Fitting a minibinder to a DUF4440 protein

A phenylalanine, flanked on its strand by a valine and a glutamate, was the landmark of this site. Nearby ran a helix that mixed greasy side chains with polar and acidic ones. Both belonged to a DUF4440 domain-containing protein from an Acidobacteriota bacterium, whose sequence here may represent just one domain.

The target: MTLMDDLDSVIAEMYDQVCFEKGQRPDWKRQAEIFAPDARMVRINDSGVFEFDQESYRVNFEAMIDSGEMPSFWEGELWRETRQFGDMAHVLSAYETRRSRGGEVMNRGVNSIQLFRRDGRWWISAMIWRREGKAVLIGDAPIGNKTV

The starting 67-residue minibinder: MSERDRRKLKILVKLAAANPGNPEAAYNLQRFIQMLLAESGDDESRAEIFALASALSSDDDDDDDEK

In silico complex, binder last:
């Protein structure tokens, strides 16, 4: 019974998996332990929609490391709302990113995460996230602290 | 060109083609091509790089896929 048995632990691992210190890289085996093989990943910002699978997400992420534009990275959760119906769950999770844990906030956004439980563990089946933009701000969203 | 690099090139070409107009996808692809060209030691490797980038970008995203 371990990390993936618990829904909250899967979300925490999702955030932790992408964090890395200077000179290191994310351990993508950890991603494969929490995302279903065919999981769809979609990023939205003011410039548009950017669609990935796990492999293209990894390759794109590492290209930013290789360019020197991302020497370290930290992402942490601000709040979440969970709706669960047995072996199905949906999590809305707001986040912020920083160059390093003690650094300044680089951006914020909201993850919309769909999950299912199979064989005693939870899997992410799809994740869409929207970065804050000029007209899309966490304080203006109808989701969040719950008064939605 | 190594098989690992060929796979990465293929992935980046497909990612850029799946996300047309996305500047991040285009930038990362161009930068990887530049790196491959800088590391290649012969004309055959350079020609392969250009051929793969051209063939993949002209074919893959418009035509087929599905399923």
């Amino acid at each position: 019974m371990t990390l993936m048995d618990d829904l909250d632990s899967v979300i925490a691992e999702m955030y932790d998996q992408v964090c890395f210190e200077k000179g290191q890289r994310p351990d993508w085996k950890r991603q494969a332990e929490i995302f279903a093989p065919d999981a769809r990943m979609v990023r939205i910002n003011d410039s548009g929609v950017f669609e990935f699978d796990q492999e293209s997400y990894r390759v794109n992420f590492e290209a930013m490391i290789d360019s020197g534009e991302m020497p370290s990275f930290w992402e942490g959760e601000l709040w979440r709302e969970t709706r669960q119906f047995g072996d199905m769950a949906h999590v809305l999770s707001a986040y912020e990113t920083r160059r390093s844990r003690g650094g300044e906030v680089m951006n914020r956004g909201v993850n919309s995460i769909q999950l299912f439980r199979r064989d005693g563990r939870w899997w992410i089946s799809a994740m869409i996230w929207r970065r804050e933009g000029k007209a899309v701000l966490i304080g203006d969203a109808p989701i969040g602290n719950k008064t939605v | 060109m190594s098989e690992r690099d060929r796979r990465k090139l293929k992935i980046l070409v497909k990612l850029a083609a799946a996300n047309p107009g996305n500047p991040e996808a285009a930038y990362n692809l161009q930068r990887f091509i530049q790196m491959l060209l800088a590391e290649s030691g012969d004309d055959e490797s350079r020609a392969e790089i250009f051929a793969l980038a051209s063939a993949l970008s002209s074919d893959d995203d418009d035509d087929d896929d599905e399923k």

Every structure and binding outcome below was a computational prediction, and none came from an assay. A script chose the binder mutations, and each candidate was compared with its parent, the best design up to that point. The starting design had no reliable placement on the target.

The first candidate carried R31A, in the binder's second helix, and the target was predicted to find it an essentially unchanged partner. Alanine removed a long, positively charged side chain, but neither version settled into a dependable pose, so there were no contacts to compare. The starting design remained the parent.

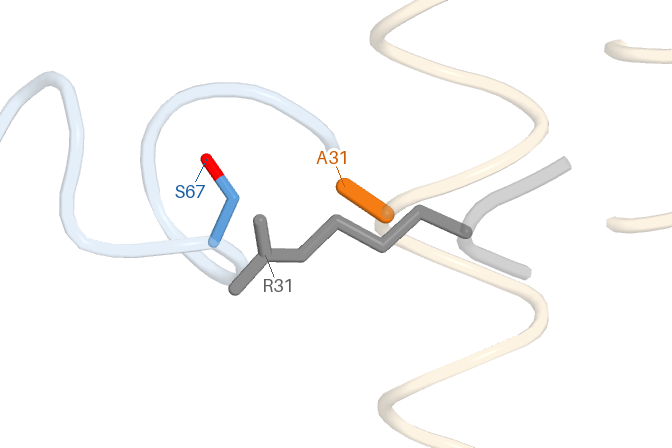
R31A near the target's Ser67, with the old side chain in gray, the new one in orange and target residues in blue. Each close-up shows one of several predicted models, with close polar atoms joined by dashes; the description keeps to bonds found in a majority of the models.

L15N, E24N and R31M together appeared detrimental to predicted binding. They made a leucine in the first helix polar and removed two charges from the second. With no trustworthy pose before or after, contacts could not explain the decline, and all three were dropped.

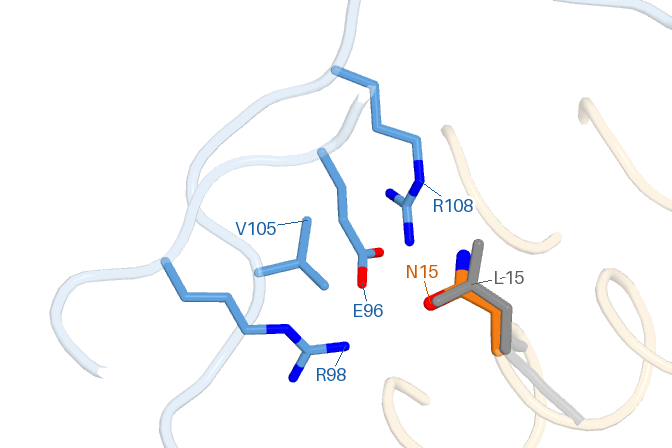
L15N, with the old binder laid onto the new pose, beside the target's Glu96, Arg98, Val105 and Arg108.

The variant with K8R, L12Y and L15S probably bound worse, according to the modelling. Along the first helix, it kept a positive charge while trading two leucines for an aromatic ring and a small polar group. Losing that aliphatic surface may have mattered, but the pose stayed uncertain and the parent was kept.

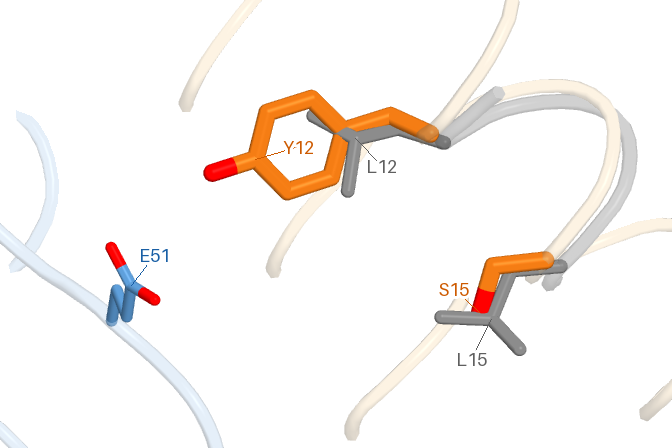
L15S and L12Y, with the old binder laid onto the new pose, near the target's Glu51.

With E24N alone engineered into the binder, the target was expected to find it a looser partner. A shorter, neutral amide replaced an acid in the second helix. There was still no dependable interface to inspect, though the result hinted that glutamate's charge or reach was useful. The binder kept Glu24.

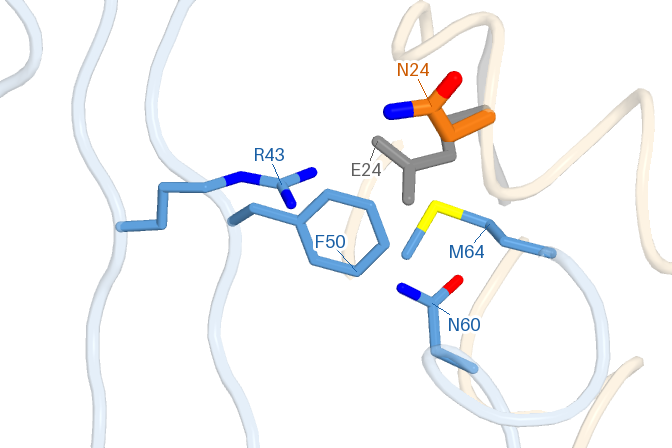
E24N with the target's Arg43, Phe50, Asn60 and Met64.

The combination of I11V, P23E and R31K appeared beneficial to predicted binding. A well-defined pose emerged, with the binder's Val11, in the first helix, resting against Glu55, Ser56 and Val59 of the target's helix. In the binder's second helix, neither Glu23 nor Lys31 touched the target consistently. Valine, one carbon smaller than isoleucine, may have fitted more easily, but replacing a proline could also have altered the start of the second helix. No mutation could be credited alone, and all three passed into the new parent.

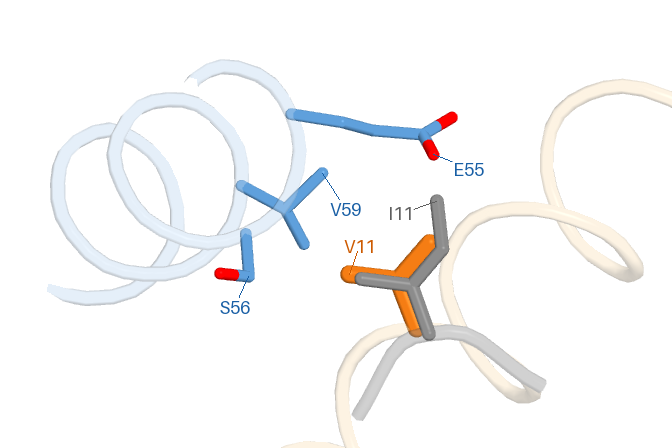
I11V with the target's Glu55, Ser56 and Val59.

The E24K variant was predicted to bind far worse. In the parent, the binder's Glu24 formed a salt bridge with the target's Arg43, hydrogen-bonded to its Asn60 and lay against its Phe50, the landmark phenylalanine. With lysine, no reliable pose remained. A positive charge facing the arginine plausibly turned attraction into repulsion, and the mutation was discarded.

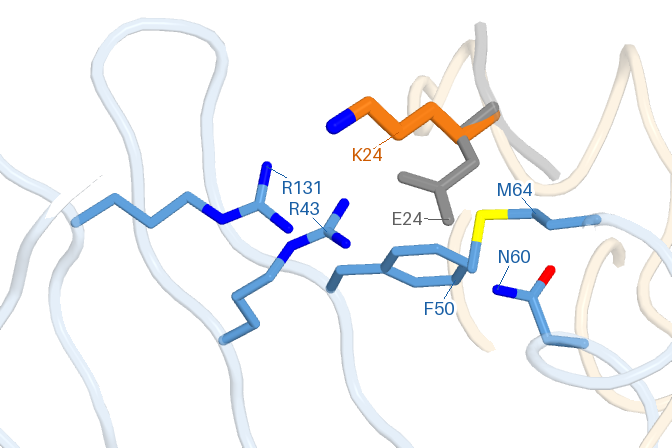
E24K, laid onto the parent's pose, with the target's Arg43, Phe50, Asn60, Met64 and Arg131.

Given N19R, the binder became a much looser partner in the prediction. Its Asn19, in the loop between the helices, had leaned on the target's Phe50 and made a hydrogen bond to the backbone of Glu51. The arginine version could not be placed with confidence. A backbone hydrogen bond demands the right distance and angle, which a short amide may have met more readily than a long arginine. Asn19 stayed.

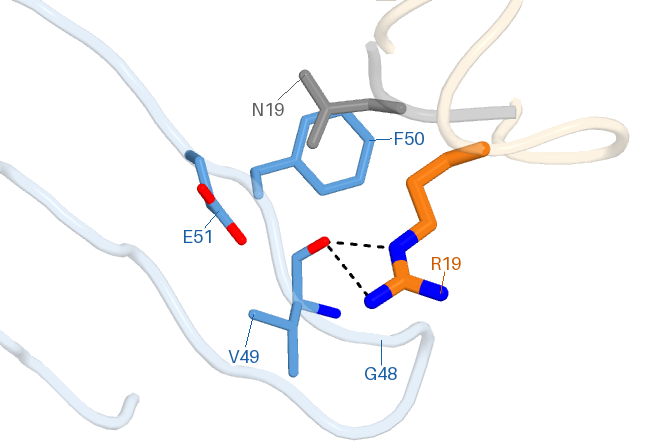
N19R with the target's Gly48, Val49, Phe50 and Glu51.

V11H appeared severely detrimental to computed binding. The binder's valine had nestled against the target's Glu55, Ser56 and Val59, whereas histidine left the pose unresolved. Its larger, more polar ring was probably hard to accommodate where the two helices met, and the parent kept valine.

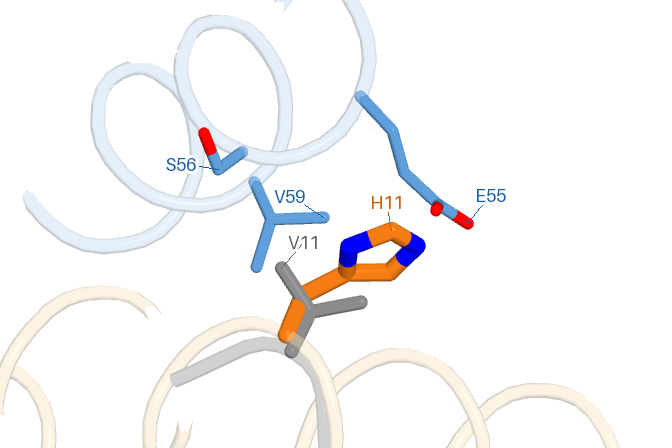
V11H, laid onto the parent's pose, with the target's Glu55, Ser56 and Val59.

The candidate combining R7F, N22D and A25E probably bound much worse, the modelling indicated. The binder's Arg7, in the first helix, had only grazed the target's Glu55, while Asn22 in the loop and Ala25 in the second helix both sat against the target's Phe50. The defined pose disappeared. Two new acids beside an aromatic ring, one replacing a tiny alanine, made a likely cause, although the effects could not be separated. None of the three was kept.

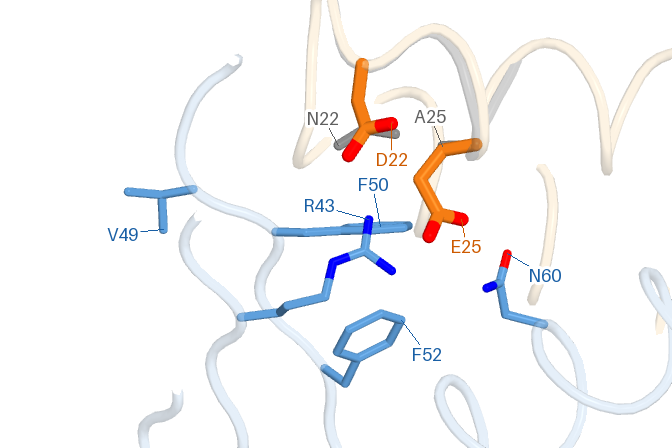
N22D and A25E, laid onto the parent's pose, with the target's Arg43, Val49, Phe50, Phe52 and Asn60.

With E24P built in, the target was expected to find the binder a far looser partner. Proline could supply neither glutamate's salt bridge to the target's Arg43 nor its hydrogen bond to Asn60, and no convincing pose survived. Proline also constrains the backbone, but the missing carboxylate was what this mutation shared with the asparagine and lysine versions. The parent was unchanged.

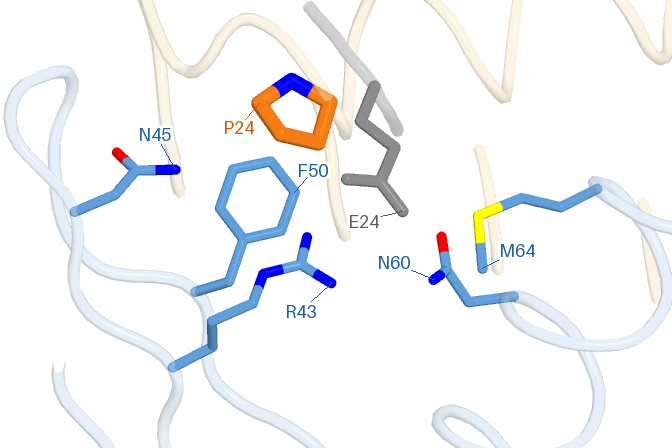
E24P with the target's Arg43, Asn45, Phe50, Asn60 and Met64.

Y27F appeared beneficial to predicted binding. Tyr27, in the binder's second helix, had both touched and hydrogen-bonded to Glu69 in a target loop. Phenylalanine gave up the hydrogen bond but kept the ring contact, while the binder's Glu24 gained contact with the target's Met64, and its Lys31 with the target's Ser67. An exposed hydrogen bond competes with water and can be worth little, so shedding the hydroxyl may have let the helix settle closer at small cost. This candidate became the parent.

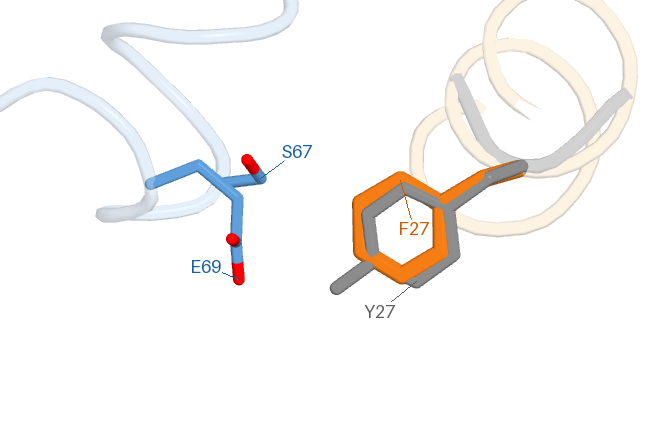
Y27F with the target's Ser67 and Glu69.

The variant carrying V11A, L15Q and E24H was modelled as binding far worse, with no dependable pose. It shrank the binder's Val11, removed the acid that paired with the target's Arg43, and made Leu15 polar. That leucine had spanned the target's strand and helix, touching Phe50, Phe52, Ser56 and Asn60. Any of these losses could have been costly, and the set was discarded.

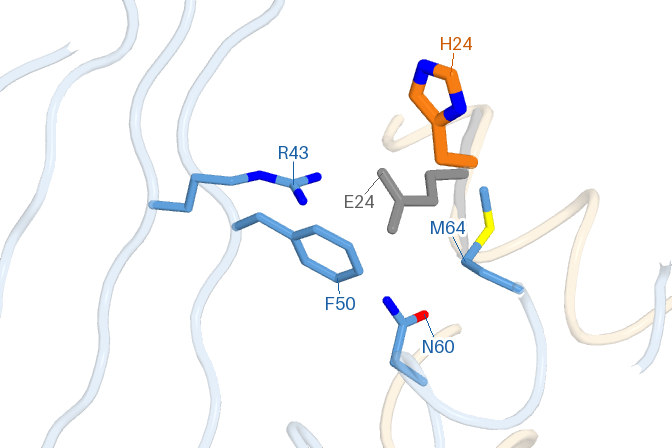
E24H, laid onto the parent's pose, with the target's Arg43, Phe50, Asn60 and Met64.

M35Y left the binder about as tight a partner as before, by prediction. Met35, farther along its second helix, had rested on the target's Asp66. Tyrosine found no lasting contact, and the binder's Lys31 also slipped off the target's Ser67. These peripheral contacts seemed to contribute little, and with nothing gained, methionine stayed.

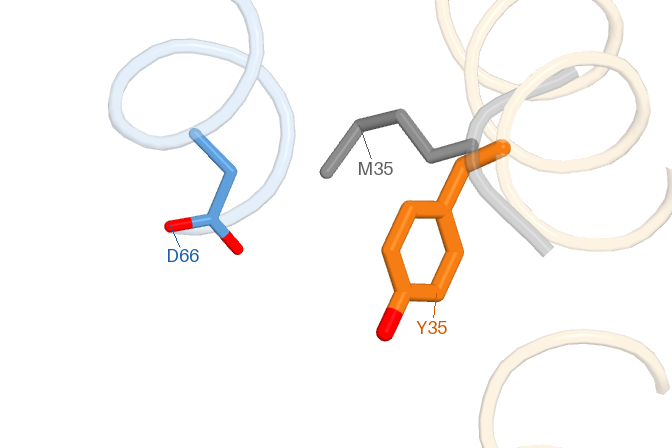
M35Y with the target's Asp66.

V11M, N22D and M35Q together appeared strongly detrimental to predicted binding. The binder's original residues had touched the target's helix around Val59, its Phe50 and its Asp66, respectively, but the variant had no reliable placement. Since position 35 had tolerated tyrosine, suspicion fell more on the longer side chain at 11 and the new charge at 22, without proof for either. The parent stood.

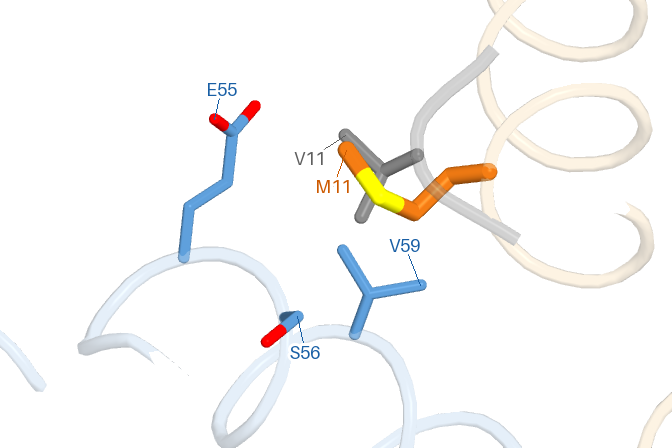
V11M with the target's Glu55, Ser56 and Val59.

The K31E variant probably bound worse, going by the prediction. Lysine and glutamate both rested on the target's Ser67, so the contacts alone did not explain the difference. Charge may have, since that serine lay between the target's Asp66 and Glu69, an unwelcoming place for another acid. Lys31 was retained.

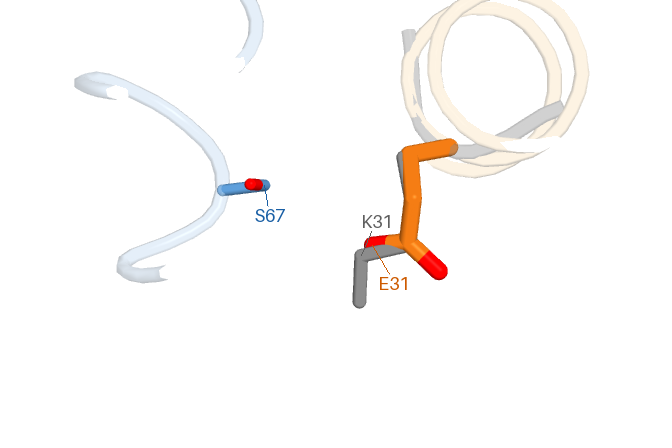
K31E with the target's Ser67.

With N28T engineered into the second helix, the target was predicted to find the binder a far tighter partner. The binder's Asn28 had hydrogen-bonded to the target's Asn60 and touched Ala63 and Met64. Threonine instead packed against Asn60 and Met64, and the surrounding interface shifted. The binder's Leu12 reached the target's Asn60, and its Lys8 formed a salt bridge with the target's Glu62, though it also approached the like-charged Arg25. The binder's Arg7 lost a salt bridge to the target's Glu55, and its Glu24 let go of the target's Asn60 and Met64. Threonine's compact, branched shape may have seated both helices well enough to outweigh those losses. This became the new parent.

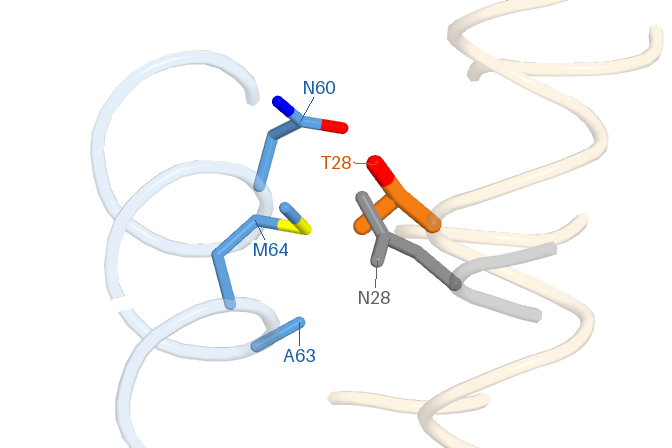
N28T with the target's Asn60, Ala63 and Met64.

F27V, T28S and K31R together appeared highly detrimental to computed binding. In the parent, the binder's Phe27 lay against the target's Met64 and Glu69, its Thr28 against Asn60 and Met64, and its Lys31 made a salt bridge with Glu69. The variant had no well-defined pose. Arginine preserved the charge, so the loss of a ring and a methyl group beside the target's Met64 was a plausible explanation, though neither was tested alone. All three were dropped.

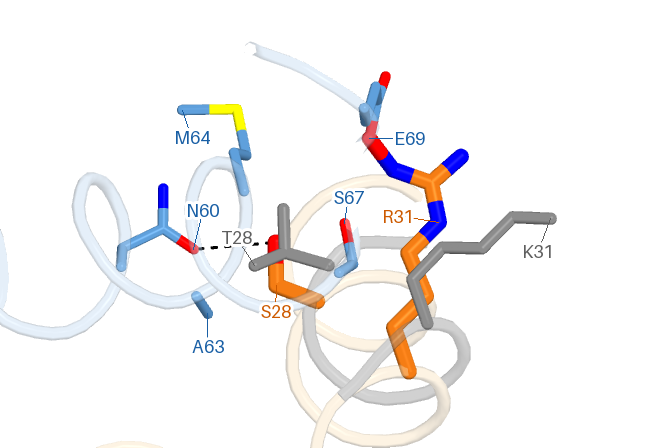
K31R and T28S with the target's Asn60, Ala63, Met64, Ser67 and Glu69.

The best design overall was the N28T candidate, which carried I11V, P23E, Y27F, N28T and R31K. It had a confidently modelled interface and was predicted to bind far better than the starting design.

Its sequence: MSERDRRKLKVLVKLAAANPGNEEAAFTLQKFIQMLLAESGDDESRAEIFALASALSSDDDDDDDEK

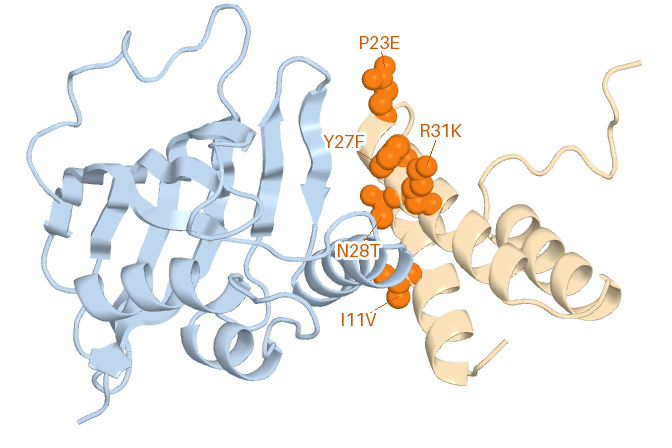
The whole final complex, with the target in pale blue, the binder in pale orange and side chains that differ from the start as orange spheres.

On the target's strands, the predictions favored surrounding Phe50 with uncharged side chains: Leu15, Asn19, Asn22 and Ala25 of the binder, with the two asparagines also hydrogen-bonding to the target's backbone. Beside them, they favored glutamate at binder position 24, which in the final model paired with the target's Arg43 and Arg131 and hydrogen-bonded to its Asn45.

Along the target's helix, they favored a small branched valine at binder position 11, threonine at 28 and phenylalanine at 27, the latter two against the target's Met64. The binder's Leu12 and Phe32 added hydrophobic contact, though neither was tested alone. Its lysines at 8 and 31 complemented the target's acidic Glu62, Asp66 and Glu69, while position 35 seemed more forgiving.

The predictions argued against replacing the binder's Glu24, or placing histidine at 11, arginine at 19 or an acid at 31. More tentatively, because the evidence came from combined mutations, they disfavored polar residues at 15, acids at 22 and 25, and smaller side chains at 27 and 28. Both single mutations that improved predicted binding gave up a hydrogen bond, suggesting that along the target's helix and the loop after it, a close fit counted for more than an extra polar contact.